# Side-chain chemistry at a minibinder interface with a bacterial host attachment protein

The site on this bacterial host attachment protein posed a mixed chemical problem. It placed an exposed strand backbone, aromatic side chains and charges of both signs close together, so a helical binder had to reconcile nonpolar packing with the needs of polar groups.

Target sequence: MIYFRYMIIPKQFKAFKQPTLVVLAGQNKVYVYLGKDRQFELVSTFKTPGEWAFDKEGFEMRSSRVGGRMRTTGSVSNEKQDWREHVMHDHLYPQAIESIKTQLKSGLAQKVVVFAENKHLAIFKAKVKNSFGKNISFISKNFLKSPPEQILKSL

Starting binder sequence: MSEEEFDEFFEEFIEEVREILEEFFPPGSVQAKAILDWLEVNKEYAKHMGISARRVLRGLYDYVMDQLEDLGMPEELKEQVRELYERFMRRLEQ

Co-folded model of the target and the binder:
């Protein structure tokens, strides 16, 4: 769940001097915000469905009841984590990067700041490589569950 | 349901979601493409794990609605997706 879709930036924070994408990245989701002057709004959201959509009632109960694709409890946990990493690498981050590229090419944004914890930031950096030159910066902070004021303080 | 029937059913569902999204998102929308990509990825995962068609359909529907809510999309779009979901759910009850 996002904290906000749009806000006006209060005067105690600096306005954006140039249109800037503020990207919040994690294992299962990436939020892309656009900051322009005193406007701060969500422009893209990328989320894995995760197992909650299909397995809320107990994946282990289904596995023990239906024999066809049954896994051990430990094997199921490892398989779910492997899947999350697979889709992060092959779908989640590429989608976010494509959104960033589109907005920079169109001129809607001129700068990008990516926030993520160290582990995810390293992966994101590797997928970006030199695609954006000096127009992208990286900050090792996880703001996915943070109110917008915390993000604004870090810019 | 056979694997072929599952594939045909969900290919049809996802295509109809695409048609609805195209009425509300700009042509070439990265966001709409991502939503559809996640429907496909999760349909294939659920097939691999042997999850029933009924639960897969509900899960894909819930995912789309969560994305539309986060994006602040019009209620008209949400209503069309809900109507599509209900129609496909009724097909599973036959």
């Amino acid at each position: 769940m996002i904290y906000f879709r749009y806000m006006i930036i209060p005067k105690q924070f600096k306005a954006f001097k140039q249109p800037t994408l503020v990207v919040l990245a994690g294992q299962n989701k990436v939020y892309v915000y656009l900051g322009k002057d005193r406007q701060f709004e969500l422009v893209s959201t990328f989320k894995t469905p995760g197992e909650w959509a299909f397995d809320k009632e107990g994946f282990e109960m289904r596995s023990s009841r239906v024999g066809g694709r049954m896994r051990t409890t430990g094997s199921v946990s490892n398989e779910k984590q492997d899947w999350r990493e697979h889709v992060m690498h092959d779908h989640l981050y590429p989608q976010a990067i494509e959104s960033i590229k589109t907005q920079l090419k169109s001129g809607l944004a001129q700068k990008v700041v990516v926030f993520a914890e160290n582990k995810h930031l390293a992966i994101f950096k590797a997928k970006v490589k030199n695609s954006f030159g000096k127009n992208i910066s990286f900050i090792s902070k996880n703001f996915l569950k943070s109110p917008p004021e915390q993000i604004l303080k870090s810019l | 349901m056979s694997e072929e029937e599952f594939d045909e059913f969900f290919e049809e569902f996802i295509e109809e979601v695409r048609e609805i999204l195209e009425e509300f998102f700009p042509p070439g929308s990265v966001q709409a493409k991502a939503i559809l990509d996640w429907l496909e990825v999760n349909k294939e995962y659920a097939k691999h794990m042997g999850i029933s068609a009924r639960r897969v359909l509900r899960g894909l529907y819930d995912y789309v609605m969560d994305q539309l809510e986060d994006l602040g999309m019009p209620e008209e779009l949400k209503e069309q997706v809900r109507e599509l979901y209900e129609r496909f759910m009724r097909r599973l009850e036959q």

The 94-residue minibinder met the target mainly through its helices 2 and 3. Each mutant was made from, and compared with, the best design up to that point, termed the reference. All structures and binding outcomes were computational estimates, and none was measured.

## The beginning of helix 2

Following Q31R, the binder was predicted to bind much more weakly. Binder Q31 had packed against target T45 and hydrogen-bonded to its backbone, whereas the arginine mutant could not be placed reliably on the target. The longer, charged side chain may have fitted poorly against the strand.

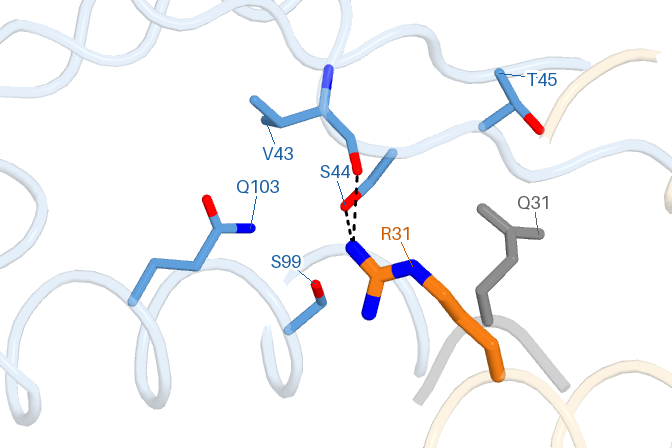
Q31R near target V43, S44 and T45, with the old side chain in gray, the new one in orange and target residues in blue. Dashes in these pictures mark polar contacts in a single prediction; the text goes by what most predictions agree on, which may be fewer bonds.

Predicted binding of the Q31L mutant showed a large loss relative to the reference. Again, no dependable complex emerged. Leucine is close to glutamine in size but its side chain cannot hydrogen-bond, so the two replacements together suggested that the strand at target T45 needed a polar partner of suitable reach.

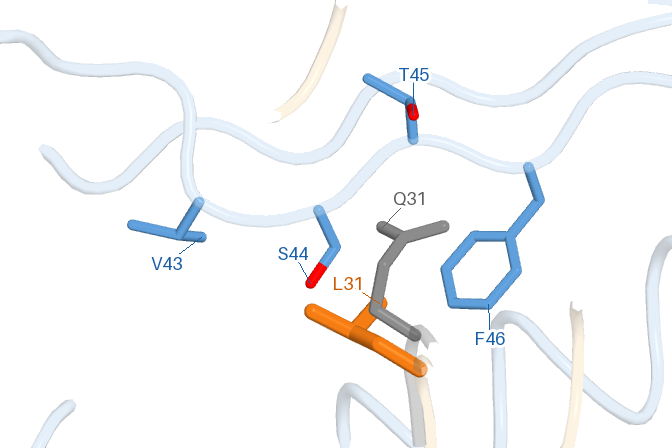
Q31L beside target S44, T45 and F46.

For K33E+A34M, computed affinity fell sharply. Binder K33 had formed a salt bridge with target E98, and binder A34 had rested against target F46 and Q95. The mutant's binding geometry was uncertain. Charge repulsion and crowding by methionine were both plausible, but their effects could not be separated.

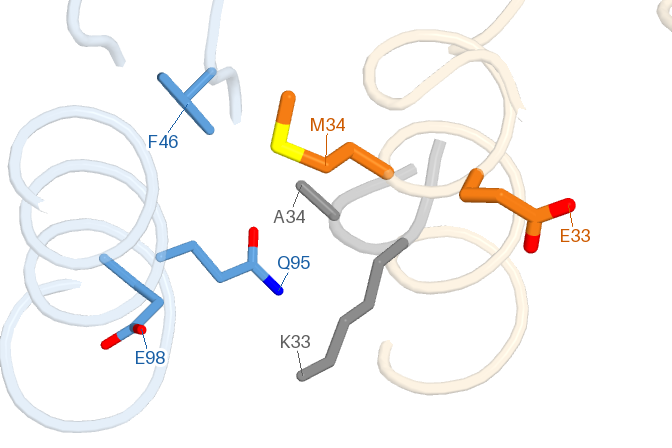
K33E+A34M with target F46, Q95 and E98.

## Along helix 2 and the adjoining helix 3

M49K was expected to raise affinity. At the far end of helix 2, methionine had packed against target F59, while lysine lay against target E79 and formed a salt bridge with it. Binder Y45 also gained contact with target F54, although binder H48 lost its hydrogen bond to E79 and binder L60 left F54. The new charge pair apparently outweighed these losses, and M49K was carried forward.

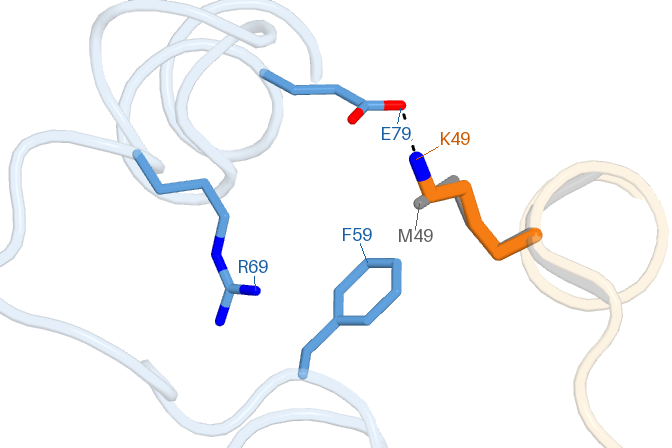
M49K among target F59, R69 and E79.

V30T+Y63E substantially underperformed the reference in the predictions. Binder V30 had touched target F46, E98 and S99, of which threonine retained only S99. Binder Y63, in helix 3, had hydrogen-bonded to the backbone of target K47 and packed against P49, whereas glutamate paired with target K56. The binder shifted, forming some new contacts but drawing its W38 away from target V87, H91 and L92. Neither mutation could be blamed individually.

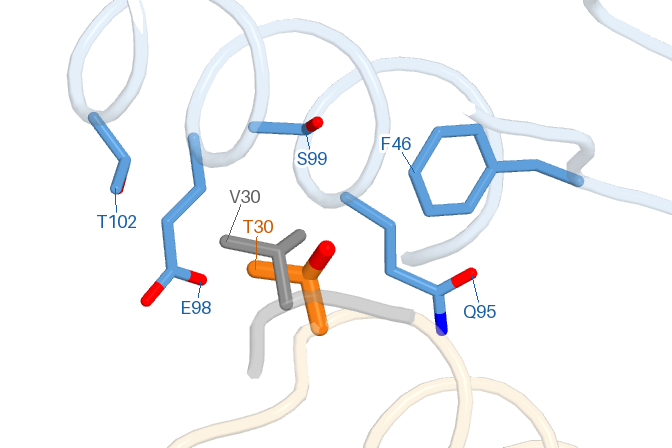
V30T with target F46, E98 and S99.

Following W38N, modelled binding became stronger. In the middle of helix 2, tryptophan had spread across target K47, T48, P49, V87, H91, L92 and Q95, also hydrogen-bonding to Q95. Asparagine kept a hydrogen bond to Q95 and added one to the K47 backbone, while binder Y45 lost contact with target F54. A compact amide linking these polar groups seemed to suit the site better than the bulky ring. The reference now carried M49K+W38N.

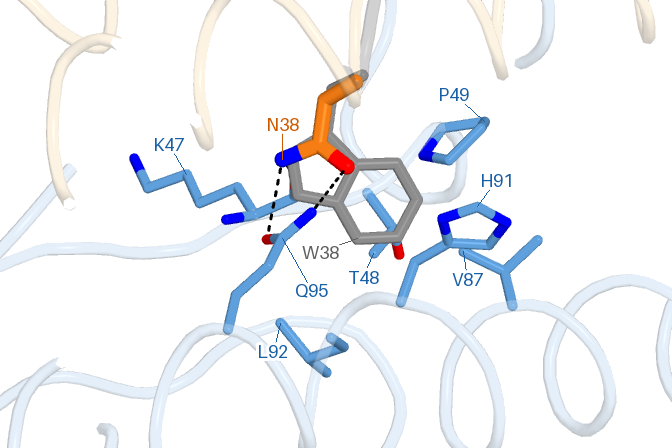
W38N among target K47, P49, H91 and Q95.

When R55L was examined, predicted binding was on a par with the reference. Binder R55, in helix 3, had formed a salt bridge with target E57, while leucine only grazed target F54 and E57. The charge pair probably contributed little, as is common where water competes for the charges.

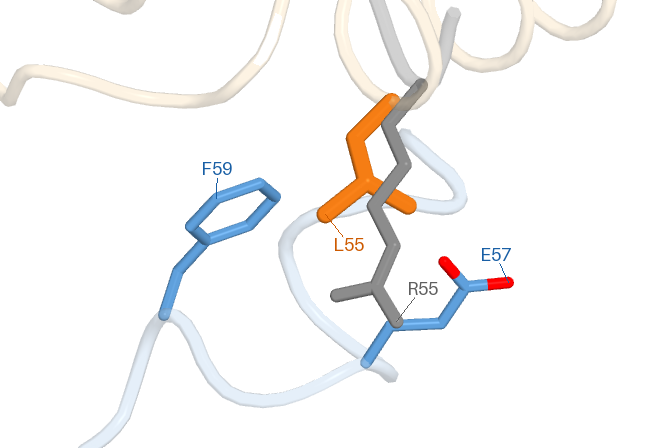
R55L near target E57 and F59.

For A34Y, predicted affinity dropped steeply. Alanine had fitted against target F46 and Q95, and tyrosine yielded no trustworthy bound arrangement. This single mutation, consistent with the earlier pair containing A34M, suggested that helix 2 approached the target too closely here to admit a large side chain.

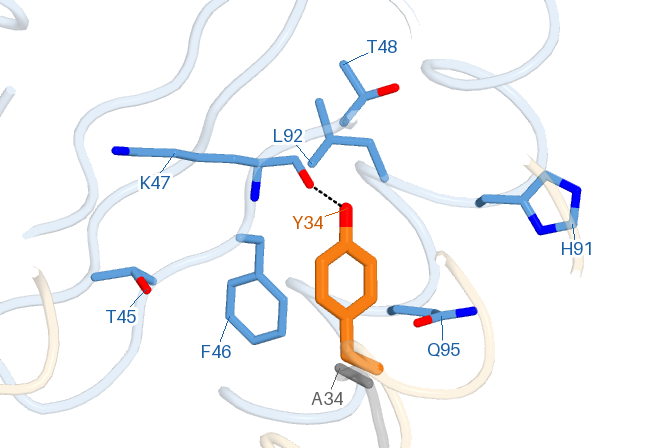
A34Y beside target F46, H91 and Q95.

K49R was expected to leave affinity essentially intact. Arginine preserved the salt bridge that lysine had made with target E79 and packed against target M61 and E79, while binder Y45 regained target F54. The similar outcomes pointed to positive charge as the useful feature, and lysine stayed in the reference.

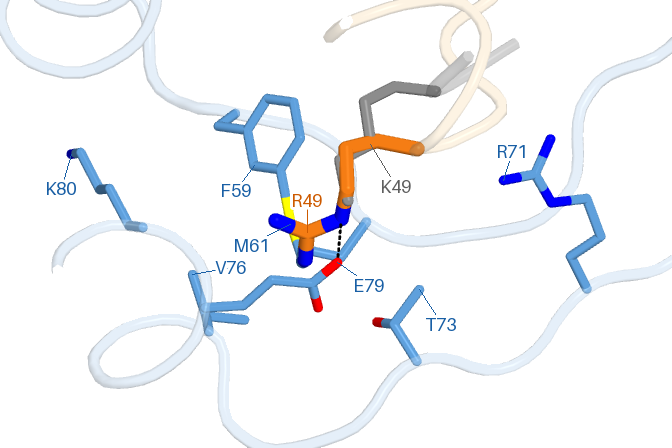
K49R with target F59, M61 and E79.

## Helix 3 and the preceding loop

R55W roughly matched the reference in computed binding. The salt bridge to target E57 disappeared, and tryptophan found no persistent partner. As with leucine, the loss appeared to cost little.

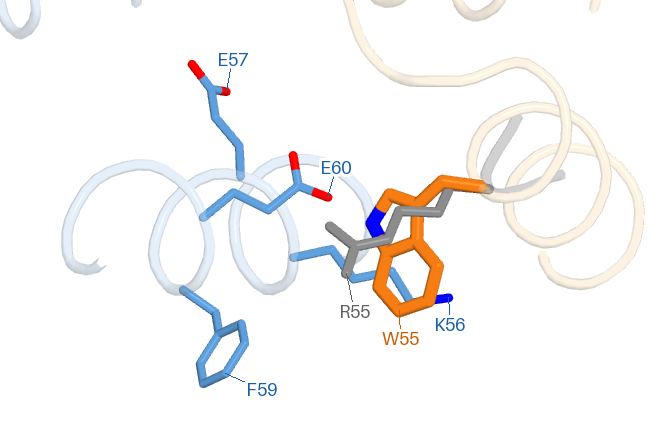
R55W near target K56, E57 and F59.

Following D70E, the binder was predicted to bind about as strongly as before. Binder D70 had packed against target I2, made a backbone hydrogen bond with target R5 and formed a salt bridge with target K47. Glutamate kept these and added hydrogen bonds to target Y31, T45 and the I2 backbone, while binder H48 regained its bond to target E79. The additions brought no evident benefit, possibly because the longer side chain had more flexibility to lose, and aspartate was retained.

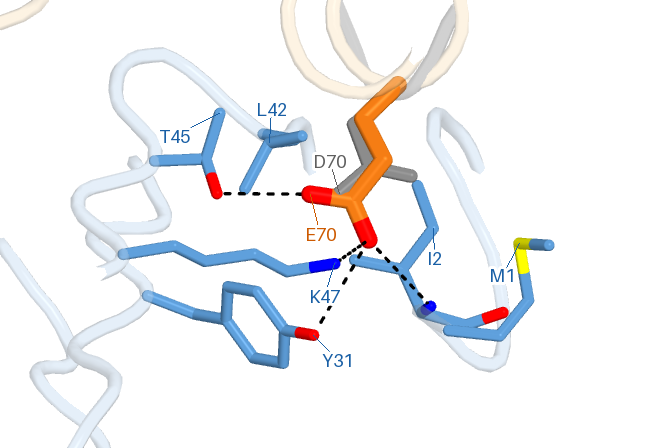
D70E among target I2, Y31, T45 and K47.

Modelled binding of I51K+D62N was comparable to that of the reference. Binder I51, in the loop before helix 3, had packed against target F54, whereas lysine made no lasting contact. Binder position 62 had no stable target partner as either aspartate or asparagine. The pair was tolerated but not adopted.

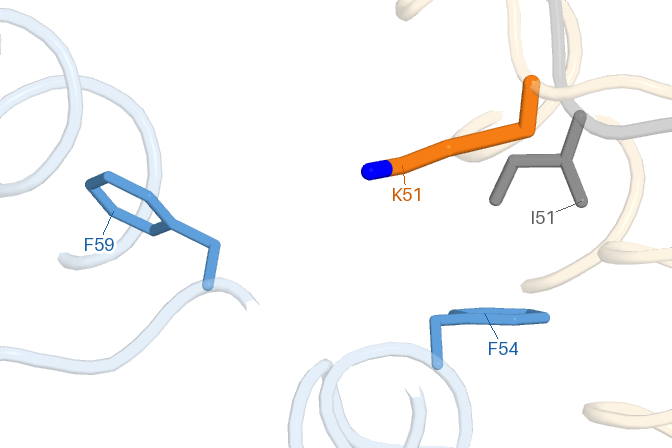
I51K near target F54 and F59.

For I51H, computed affinity stayed about level. Histidine only brushed target A53 and F54, the binder moved, and its R55 lost the salt bridge to target E57. This supported the inference that neither the isoleucine packing nor that charge pair was essential.

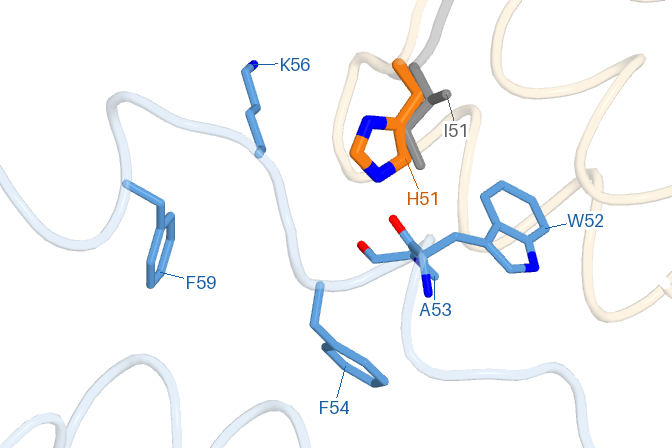
I51H with target W52, A53 and F54.

L71W was expected to lower affinity markedly. Binder L71 had packed against target T45, but tryptophan lay against target V43 and S44 instead, and binder Q67 lost its hydrogen bond to the T45 backbone. The large ring probably disturbed the seating of helix 3 on the strand.

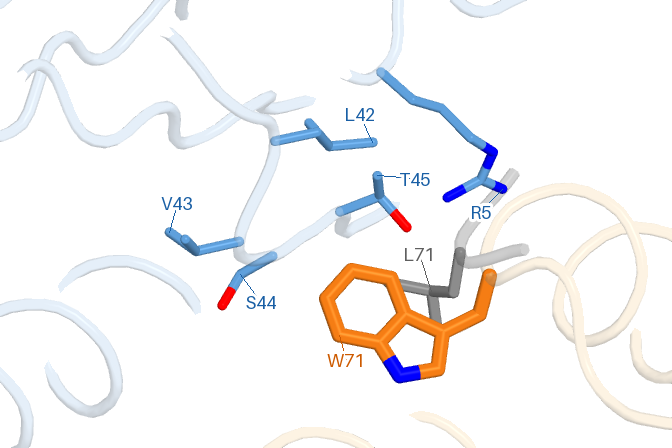
L71W alongside target V43, S44 and T45.

R55K drew approximately even with the reference in the predictions. Despite its positive charge, lysine did not sustain the salt bridge to target E57, while binder Y45 recovered contact with target F54. Aliphatic, aromatic and basic residues had thus all been tolerated at binder position 55, and arginine remained.

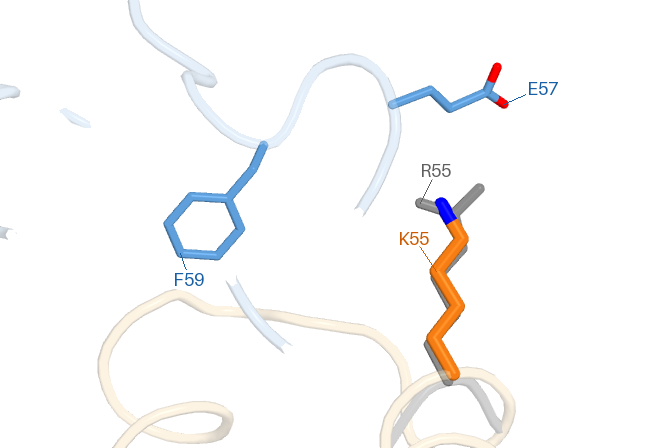
R55K near target E57 and F59.

## The contact faces of helices 2 and 3

Following V41Q, predicted binding weakened greatly. Binder V41 had packed against target W83, V87 and H91. Glutamine touched and hydrogen-bonded to H91 but gave up W83 and V87. A polar bond evidently could not replace the fit of a small hydrophobic residue against this target helix.

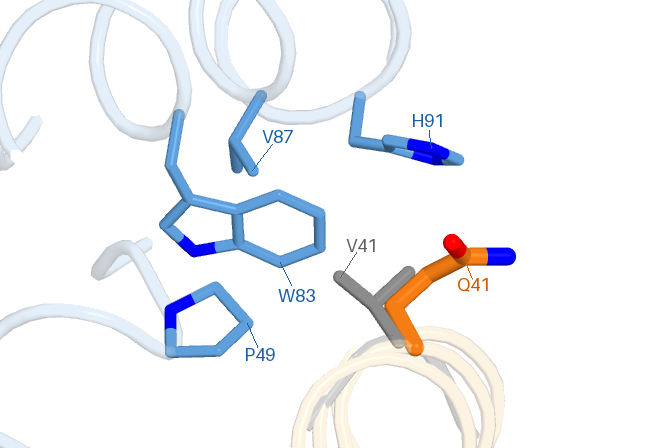
V41Q among target W83, V87 and H91.

The D70Y mutant showed a large loss in computed binding. Tyrosine packed against target M1 and Y31, abandoning the aspartate's contacts with target I2, R5 and K47, and binder E69 also lost its backbone hydrogen bond with R5. Since glutamate had been tolerated, the position likely needed a carboxylate to pair with target K47, although ring bulk may also have mattered.

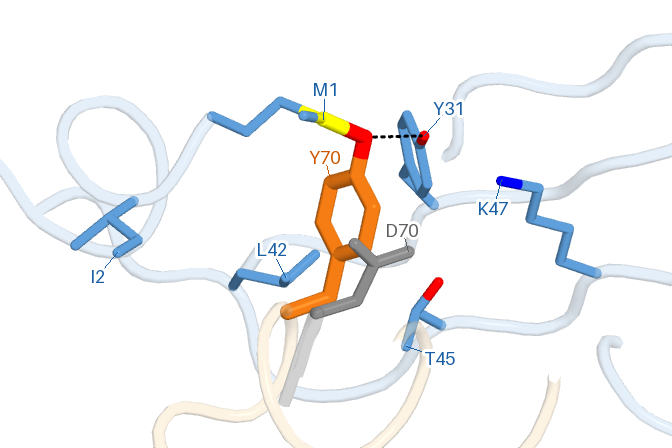
D70Y with target M1, I2, Y31 and K47.

For Y45R+Q67M, predicted affinity rose. Binder Y45 had packed against target W83, and arginine kept that contact while adding a salt bridge to target E79. At binder position 67, methionine exchanged the glutamine's hydrogen bond to the target T45 backbone for packing against target T45 and K47. Either the added charge pair or the nonpolar contact could have contributed, and both mutations entered the reference together.

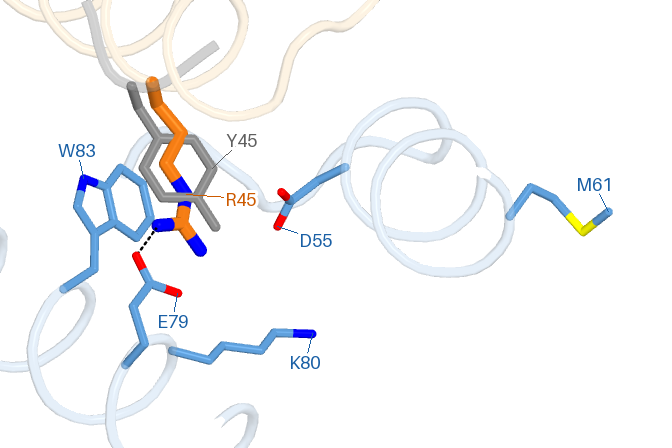
Y45R beside target E79, K80 and W83.

## The assembled interface

The best design overall carried W38N+Y45R+M49K+Q67M. It was predicted to bind far better than the starting design, with a confidently modelled interface.

Final binder sequence: MSEEEFDEFFEEFIEEVREILEEFFPPGSVQAKAILDNLEVNKERAKHKGISARRVLRGLYDYVMDMLEDLGMPEELKEQVRELYERFMRRLEQ

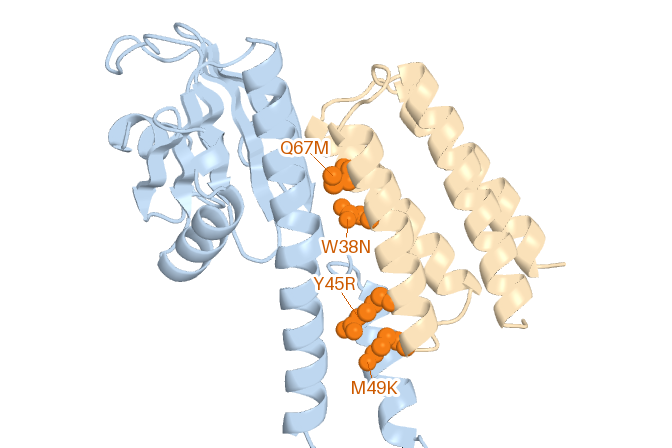
The whole final complex, with the target in pale blue, the binder in pale orange and side chains that differ from the start as orange spheres.

The predictions favored a close, chemically matched fit around target residues 45 to 49 and the neighboring helices. On the binder, this meant glutamine at 31 and asparagine at 38 to hydrogen-bond with the target backbone, alanine at 34 against target F46 and Q95, and a compact hydrophobe at 41 against the helix bearing target H91. Binder helix 3 was best served by an acid at 70 facing target K47 and leucine at 71 against target T45.

Near target E79, the models favored lysine or arginine at binder position 49. Binder R45 and M67 were supported only as a pair, and the case for retaining binder V30, K33 and Y63 also rested on double mutants. Binder positions 51 and 55 appeared permissive. The changes to avoid, according to the predictions, were large aromatic rings at binder positions 34, 70 and 71, arginine or leucine at 31, and a longer polar side chain such as glutamine at 41.